# Mutating a nanobody against ribosome-associated protein Y

The starting design is a 121-residue nanobody that sits against ribosome-associated protein Y from Gallaecimonas, using mainly its CDR1 loop with additions from CDR2 and CDR3. All structures and binding effects here are computed, not measured.

Target sequence: MRIDITSRTQPVTAALEAQIHKQLGKLERFDVPFINPKLIIDRDGMAVVMEATIGLPNGDLVAKARDMDGYAALGALTQKLQRQLKTYLHKPNAHRSARTTRAQALIPASDAA

Starting nanobody: QVQLQESGGGLEQPGGSLRLSCATSGVYGFINGRGWYRQAPGKQRELVATFSSDGTKNYADFVEGRFTISRDNAKNTVYLQMNGLRPEDTAVYYCHARIQLFDETEPRDYWGQGTQVTVSS

This is the structural model for those sequences.
Amino acid sequence: MRIDITSRTQPVTAALEAQIHKQLGKLERFDVPFINPKLIIDRDGMAVVMEATIGLPNGDLVAKARDMDGYAALGALTQKLQRQLKTYLHKPNAHRSARTTRAQALIPASDAA
Amino acid sequence: QVQLQESGGGLEQPGGSLRLSCATSGVYGFINGRGWYRQAPGKQRELVATFSSDGTKNYADFVEGRFTISRDNAKNTVYLQMNGLRPEDTAVYYCHARIQLFDETEPRDYWGQGTQVTVSS
Repeated sequence: MRIDITSRTQPVTAALEAQIHKQLGKLERFDVPFINPKLIIDRDGMAVVMEATIGLPNGDLVAKARDMDGYAALGALTQKLQRQLKTYLHKPNAHRSARTTRAQALIPASDAA
Repeated sequence: QVQLQESGGGLEQPGGSLRLSCATSGVYGFINGRGWYRQAPGKQRELVATFSSDGTKNYADFVEGRFTISRDNAKNTVYLQMNGLRPEDTAVYYCHARIQLFDETEPRDYWGQGTQVTVSS
């Protein structure tokens, strides 16, 4: 999965990027096309904050996680995205047509967060 | 800068209990592992207990179920509950963390200054 990674506090190192790809790559097992995956890493005091936006055909995944440890933040983020992805996959026509977030404000409220 | 600060050491009777704390500050990165080591006079530093990033706990064989490692992520603090203390547990106990800071390419080991645990014979 190609992920556009932005850090608001410092440059993204190869080590940080590799760990992000390793964790979020677990979502690829669901065999769904991911559209423009983006991850923003930020700092809130001493905490690590991560926010992801991933486009889907006729939907999207949006999650945010916060922890004092980067592994815990990334793990929690991945779990939230996975939960949303499972909900998406149980809806009719979820994976048959692609819609970008740019083409629509958001998919109607029938999607679970 | 990464700092590890131990507390909770002291003098105890055989069979007694102590709780060690290690507060961590200055981390912006991945904590690959955290744990406790000890060093008795004239001996090499040895592993007591570790907590890996996935939550797995490991204990040295000499612990024999007497010690429990735990953590409070909100306080970025790791604990060692020491029960059934024995005179051979007398040592300086060191907090350890292996941390990959986001601005560094390699993980590093970080150590506290140590806290003395003494169990009277």

Numbering is sequential along each chain, not by an antibody scheme. In the nanobody's CDR1, Y28 lies against a target strand and nearby loop, F30 sits between two helical stretches, and G29 hydrogen-bonds backbone to backbone with target G70. From CDR3, F102 reaches target L16 and V48. Each step mutates the parent, meaning the best design so far.

## I to R at position 31 and N to R at position 32

In CDR1, I31 rests against target D69 and hydrogen-bonds to it through its backbone, while N32 contacts and hydrogen-bonds to target Y71. How would two arginines change engagement with the target?

They are predicted to weaken it greatly, and no reliable pose emerges. Two long, charged side chains may crowd this close contact, though the pair cannot show which matters. The parent stays.

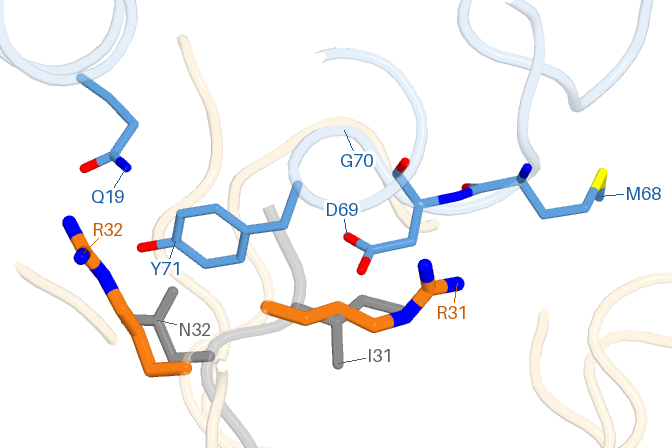
Arginines at positions 31 and 32, laid onto the parent's pose near target D69 and Y71, with old side chains gray, new ones orange and target residues blue. Only one of the repeated predictions is pictured each time, with dashes for its possible hydrogen bonds; the description keeps to bonds found in a majority of the models.

## Y to E at position 28 and F to Y at position 30

The binder's Y28 lies against target Q10, R43 and V48, hydrogen-bonding to T9 and the D42 backbone. Its F30 contacts target L16, Q19, G70, Y71 and L74. Would this variant bind less well than the parent?

Yes, far less well by prediction, with no dependable placement. Losing one ring and making another more polar could each disturb the packing. Neither mutation is kept.

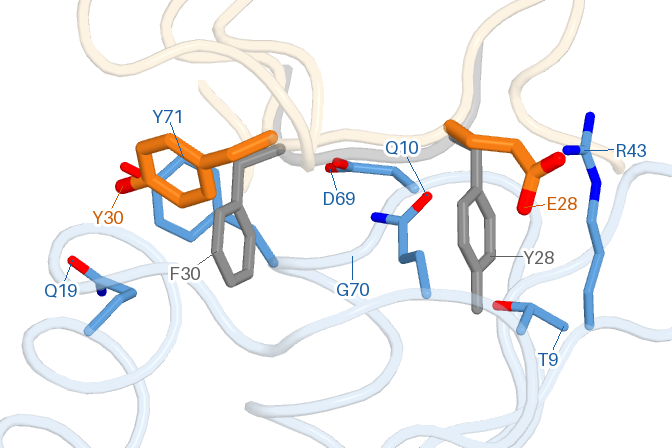
Glutamate 28 and tyrosine 30, laid onto the parent's pose near target T9, R43 and Y71.

## F to Y at position 30 and S to Y at position 53

The binder's F30 and its CDR2 residue S53 both touch target Y71. Before ordering this double tyrosine variant, should we expect better or worse binding?

Much worse, as computed, and the complex cannot be placed with confidence. Tyrosine 30 is shared with the previous step, making it a suspect, but crowding at position 53 is also possible. The parent stays.

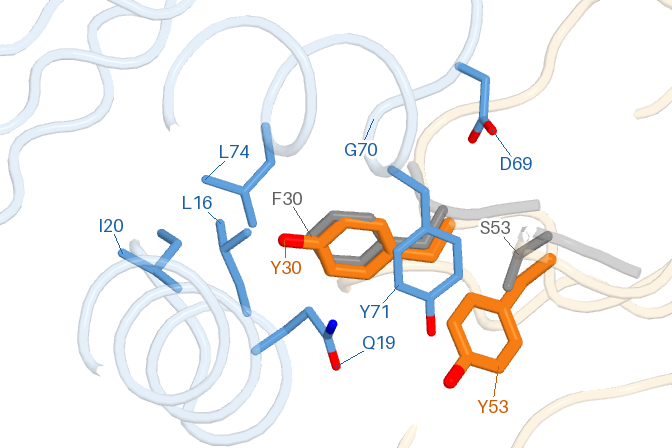
Tyrosines at positions 30 and 53, laid onto the parent's pose near target L16, Y71 and L74.

## T to E at position 105

T105 in CDR3 only grazes target A15. Does glutamate strengthen, weaken or preserve binding?

It strengthens binding, by this prediction. E105 lies against target T13, just before the helix containing A14 and A15. Its greater length probably helps, and a negative charge generally suits the exposed backbone NH groups at a helix's start. The mutation is carried forward.

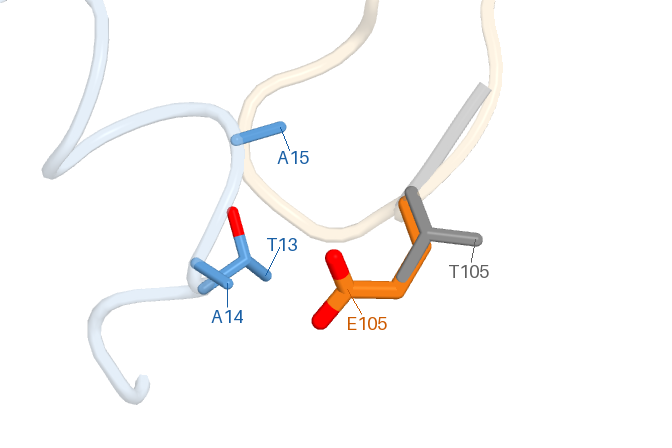
T to E at position 105, beside target T13, A14 and A15.

## Q to L at position 100

Q100, also in CDR3, makes only glancing contact with target A15. Is binding worse or better with leucine?

Better, as modelled. L100 settles against A15, whose methyl group plausibly prefers a nonpolar neighbor. Elsewhere, the binder's Y28 gains target M46 but loses its hydrogen bond to T9, and the F102 backbone loses its bond to target T13. The new parent carries L100 and E105.

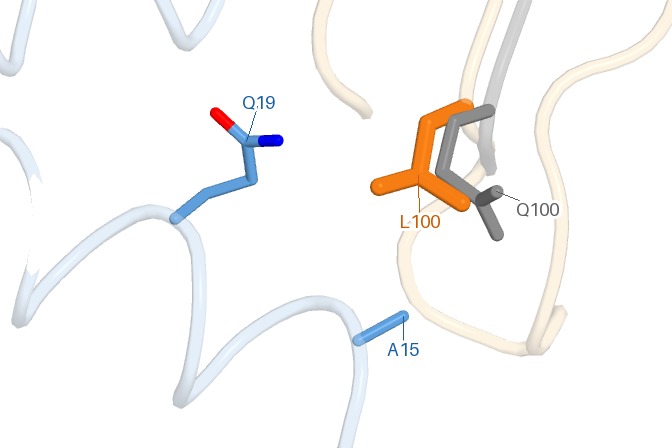
Q to L at position 100, beside target A15 and Q19.

## F to W at position 102

The binder's F102 rests on target L16 and V48, its backbone now hydrogen-bonded to Q10. Does tryptophan hold the target more firmly?

No, far less firmly by prediction. W102 touches Q10 and L16 but loses V48 and the backbone bond. The binder's E105 also loses a hydrogen bond that it makes in the parent, to the target's A15 backbone. The larger ring probably displaces the loop, and F102 stays.

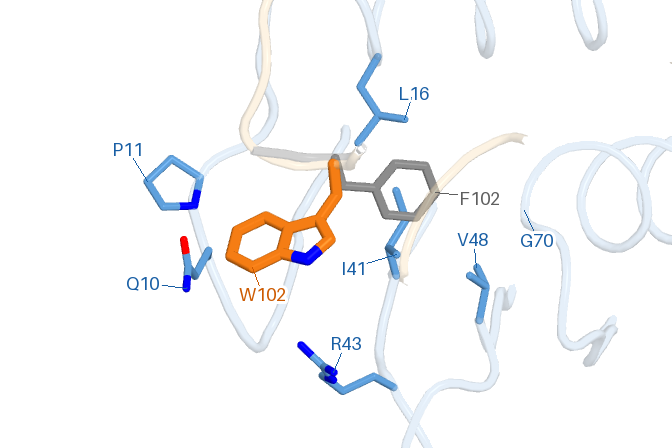
F to W at position 102, among target Q10, L16 and V48.

## F to L at position 102

The binder's F102 spans helical L16 and strand residue V48 of the target. How would leucine change engagement?

It is predicted to weaken it. L102 keeps L16 and the backbone bond to Q10 but misses V48. The binder's F30 also loses target L74, and E105 loses its A15 bond. Leucine seems too short to bridge the site, so F102 remains.

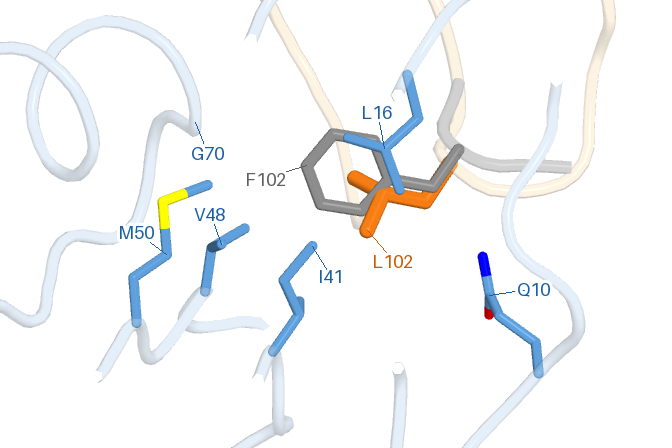
F to L at position 102, among target Q10, L16 and V48.

## D to Y at position 103

D103 in CDR3 just brushes target Q10 and T13. Would a tyrosine variant bind less well than the parent?

Yes, less well in the model. Y103 touches the same residues just as lightly. The binder's Y28 trades target M46 for a bond to T9, and E105 loses its A15 bond. The ring adds no packing, but the contacts give no clear cause for the drop. D103 stays.

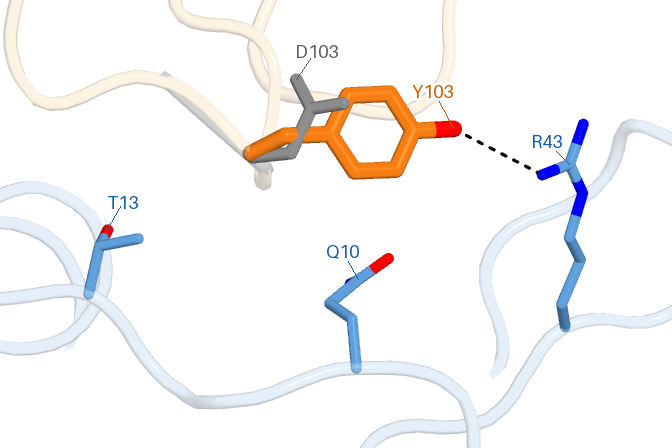
D to Y at position 103, near target Q10, T13 and R43.

## F to W at position 30

In this parent, the binder's F30 contacts target L16, Q19, M50, G70, Y71 and L74. If we order the tryptophan variant, should we expect better or worse binding?

Worse; predicted binding drops. W30 adds target I20 and Q23 but loses M50, while the binder's E105 loses its A15 bond. The larger ring appears to sit differently, reaching along the helix without fitting better. F30 is retained.

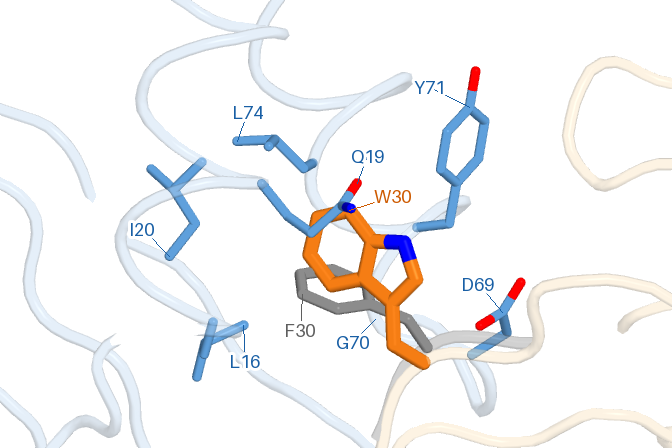
F to W at position 30, among target L16, Q19, I20, Y71 and L74.

## I to R at position 31

The binder's I31 meets acidic target D69 through both packing and a backbone hydrogen bond. Does arginine alone strengthen, weaken or preserve binding?

It weakens binding greatly, by this estimate, leaving no trustworthy pose. This mutation alone could account for the first step's result. A nearby opposite charge does not guarantee a salt bridge, and compact isoleucine may help position the backbone. I31 stays.

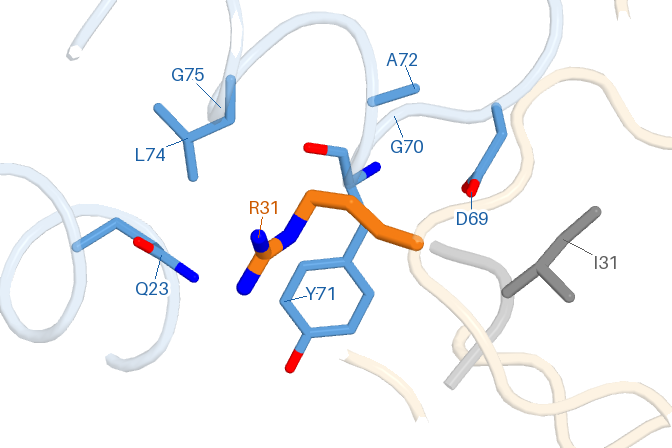
Arginine 31, laid onto the parent's pose near target D69, G70 and Y71.

## F to G at position 30

The ring of the binder's F30 lies among target L16, M50, Y71 and L74. Is binding worse or better with glycine?

Much worse, as computed, with no settled pose. Removing the side chain probably empties a hydrophobic pocket and loosens CDR1. The parent stays.

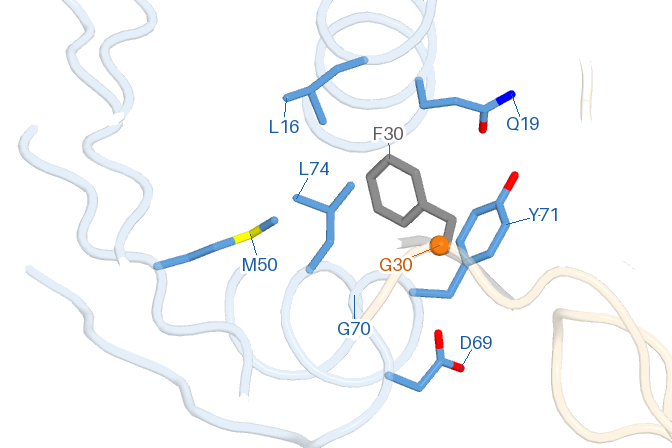
Glycine 30, laid onto the parent's pose near target L16, M50 and L74.

## G to V at position 33

G33 in the binder's CDR1 has no lasting contact with the target. Does valine leave the target more firmly bound?

No, less firmly by prediction. V33 makes no lasting contact either. The binder's Y28 exchanges target M46 for a T9 bond, and E105 loses its A15 bond. The effect seems indirect, perhaps because branched valine alters the loop's shape. G33 remains.

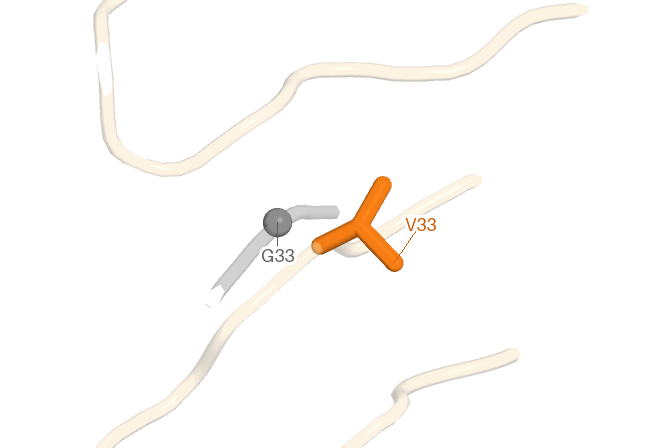
G to V at position 33, with no target residue close enough to draw.

## Y to F at position 28 and F to L at position 102

The binder's Y28 contacts target Q10, R43, M46 and V48 and hydrogen-bonds to the D42 backbone, while F102 bridges target L16 and V48. How would this pair change engagement?

It weakens modelled engagement. F28 gains A47 but loses Q10 and the D42 bond, and L102 again misses V48. The binder's E105 shifts its bond from the target's A15 backbone to that of A14. Since L102 alone already lowers predicted binding, the cost of removing the hydroxyl is uncertain. Neither mutation is kept.

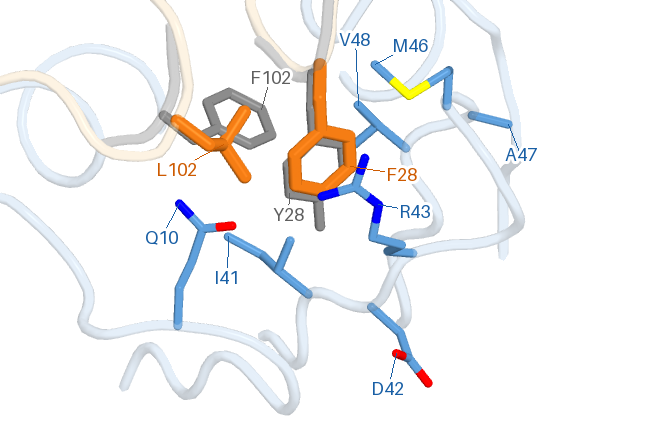
Phenylalanine 28 and leucine 102, near target Q10, D42, R43 and V48.

## F to R at position 102

The binder's F102 covers nonpolar target L16 and V48. Would an arginine variant bind less well than the parent?

Yes, far less well by prediction, and no credible pose is found. Burying a charge against this patch is probably costly. Together with tryptophan and leucine, this suggests that both shape and hydrophobicity matter. F102 stays.

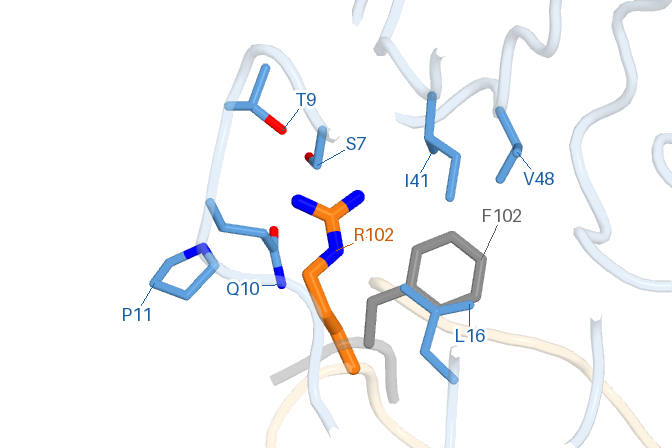
Arginine 102, laid onto the parent's pose near target Q10, L16 and V48.

## F to Y at position 30

The binder's F30 is surrounded by target residues including L16, M50 and L74. Should we expect better or worse binding if we order tyrosine on its own?

Far worse; predicted binding falls and the pose becomes uncertain. This mutation could explain both earlier pairs containing it, leaving their other mutations unjudged. Bulkier tryptophan retains a pose, so the likely problem is a poorly accommodated hydroxyl rather than size alone. F30 remains.

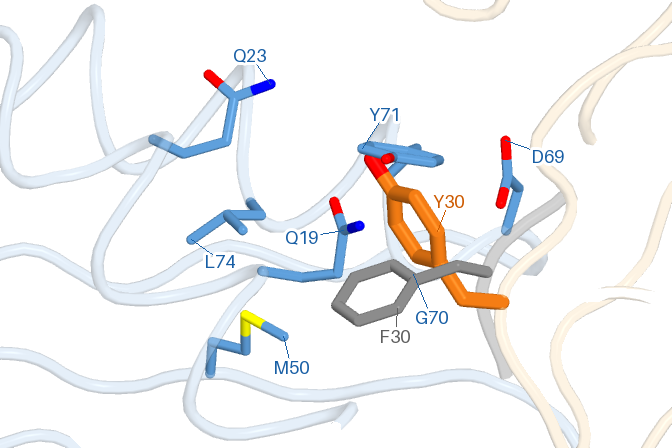
Tyrosine 30, laid onto the parent's pose near target Q19, M50 and L74.

## V to W at position 27 and S to H at position 53

V27 in CDR1 skims target M46 and M68, and S53 in CDR2 rests against target Y71. Does this pair strengthen, weaken or preserve binding?

It strengthens binding greatly, by this estimate. W27 lies against target M68 and D69 and hydrogen-bonds to D69, H53 keeps the Y71 contact, and E105 adds a bond to the target's A14 backbone. Tryptophan's broad ring and NH donor plausibly suit a methionine beside an aspartate, while histidine may cover Y71 better. Their separate contributions are unknown, and both are carried forward.

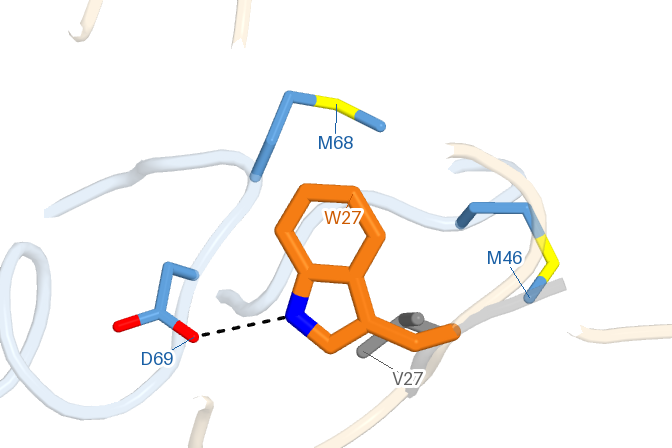
V to W at position 27, beside target M46, M68 and D69.

## What the target wants from a binder

The best design carries W27, H53, L100 and E105. It has a confidently modelled interface and is predicted to bind far better than the start.

Final nanobody: QVQLQESGGGLEQPGGSLRLSCATSGWYGFINGRGWYRQAPGKQRELVATFSHDGTKNYADFVEGRFTISRDNAKNTVYLQMNGLRPEDTAVYYCHARILLFDEEEPRDYWGQGTQVTVSS

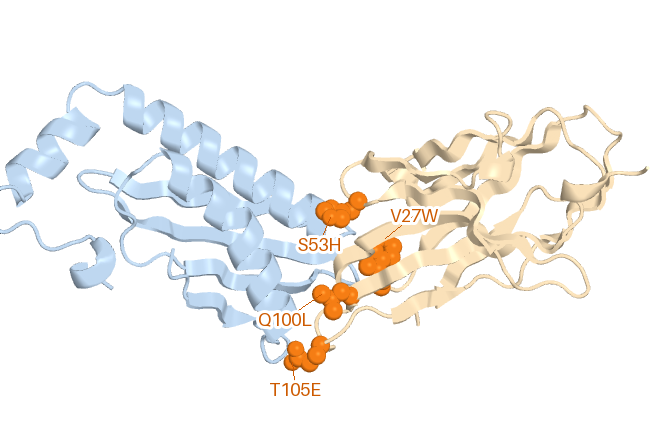
The whole final complex, with the target pale blue, the binder pale orange and side chains that differ from the start as orange spheres.

The predictions favor phenylalanine at binder positions 30 and 102, one in the pocket lined by target L16, Y71 and L74, the other bridging L16 and V48. Around them, the binder's G29, I31 and N32 hydrogen-bond to target G70, D69 and Y71, and Y28 lies along the strand at D42 and R43, although only I31 among these four is tested alone.

At the edges, the predictions favor nonpolar leucine at 100 against target A15, acidic glutamate at 105 by the start of that helix, and the pairing of tryptophan at 27 with histidine at 53, against target M68, D69 and Y71.

They disfavor tyrosine, tryptophan or glycine at 30, tryptophan, leucine or arginine at 102, arginine at 31, valine at 33 and tyrosine at 103. Overall, they favor preserving the two phenylalanines and the shape of CDR1 while matching peripheral side chains to the nearby target surface.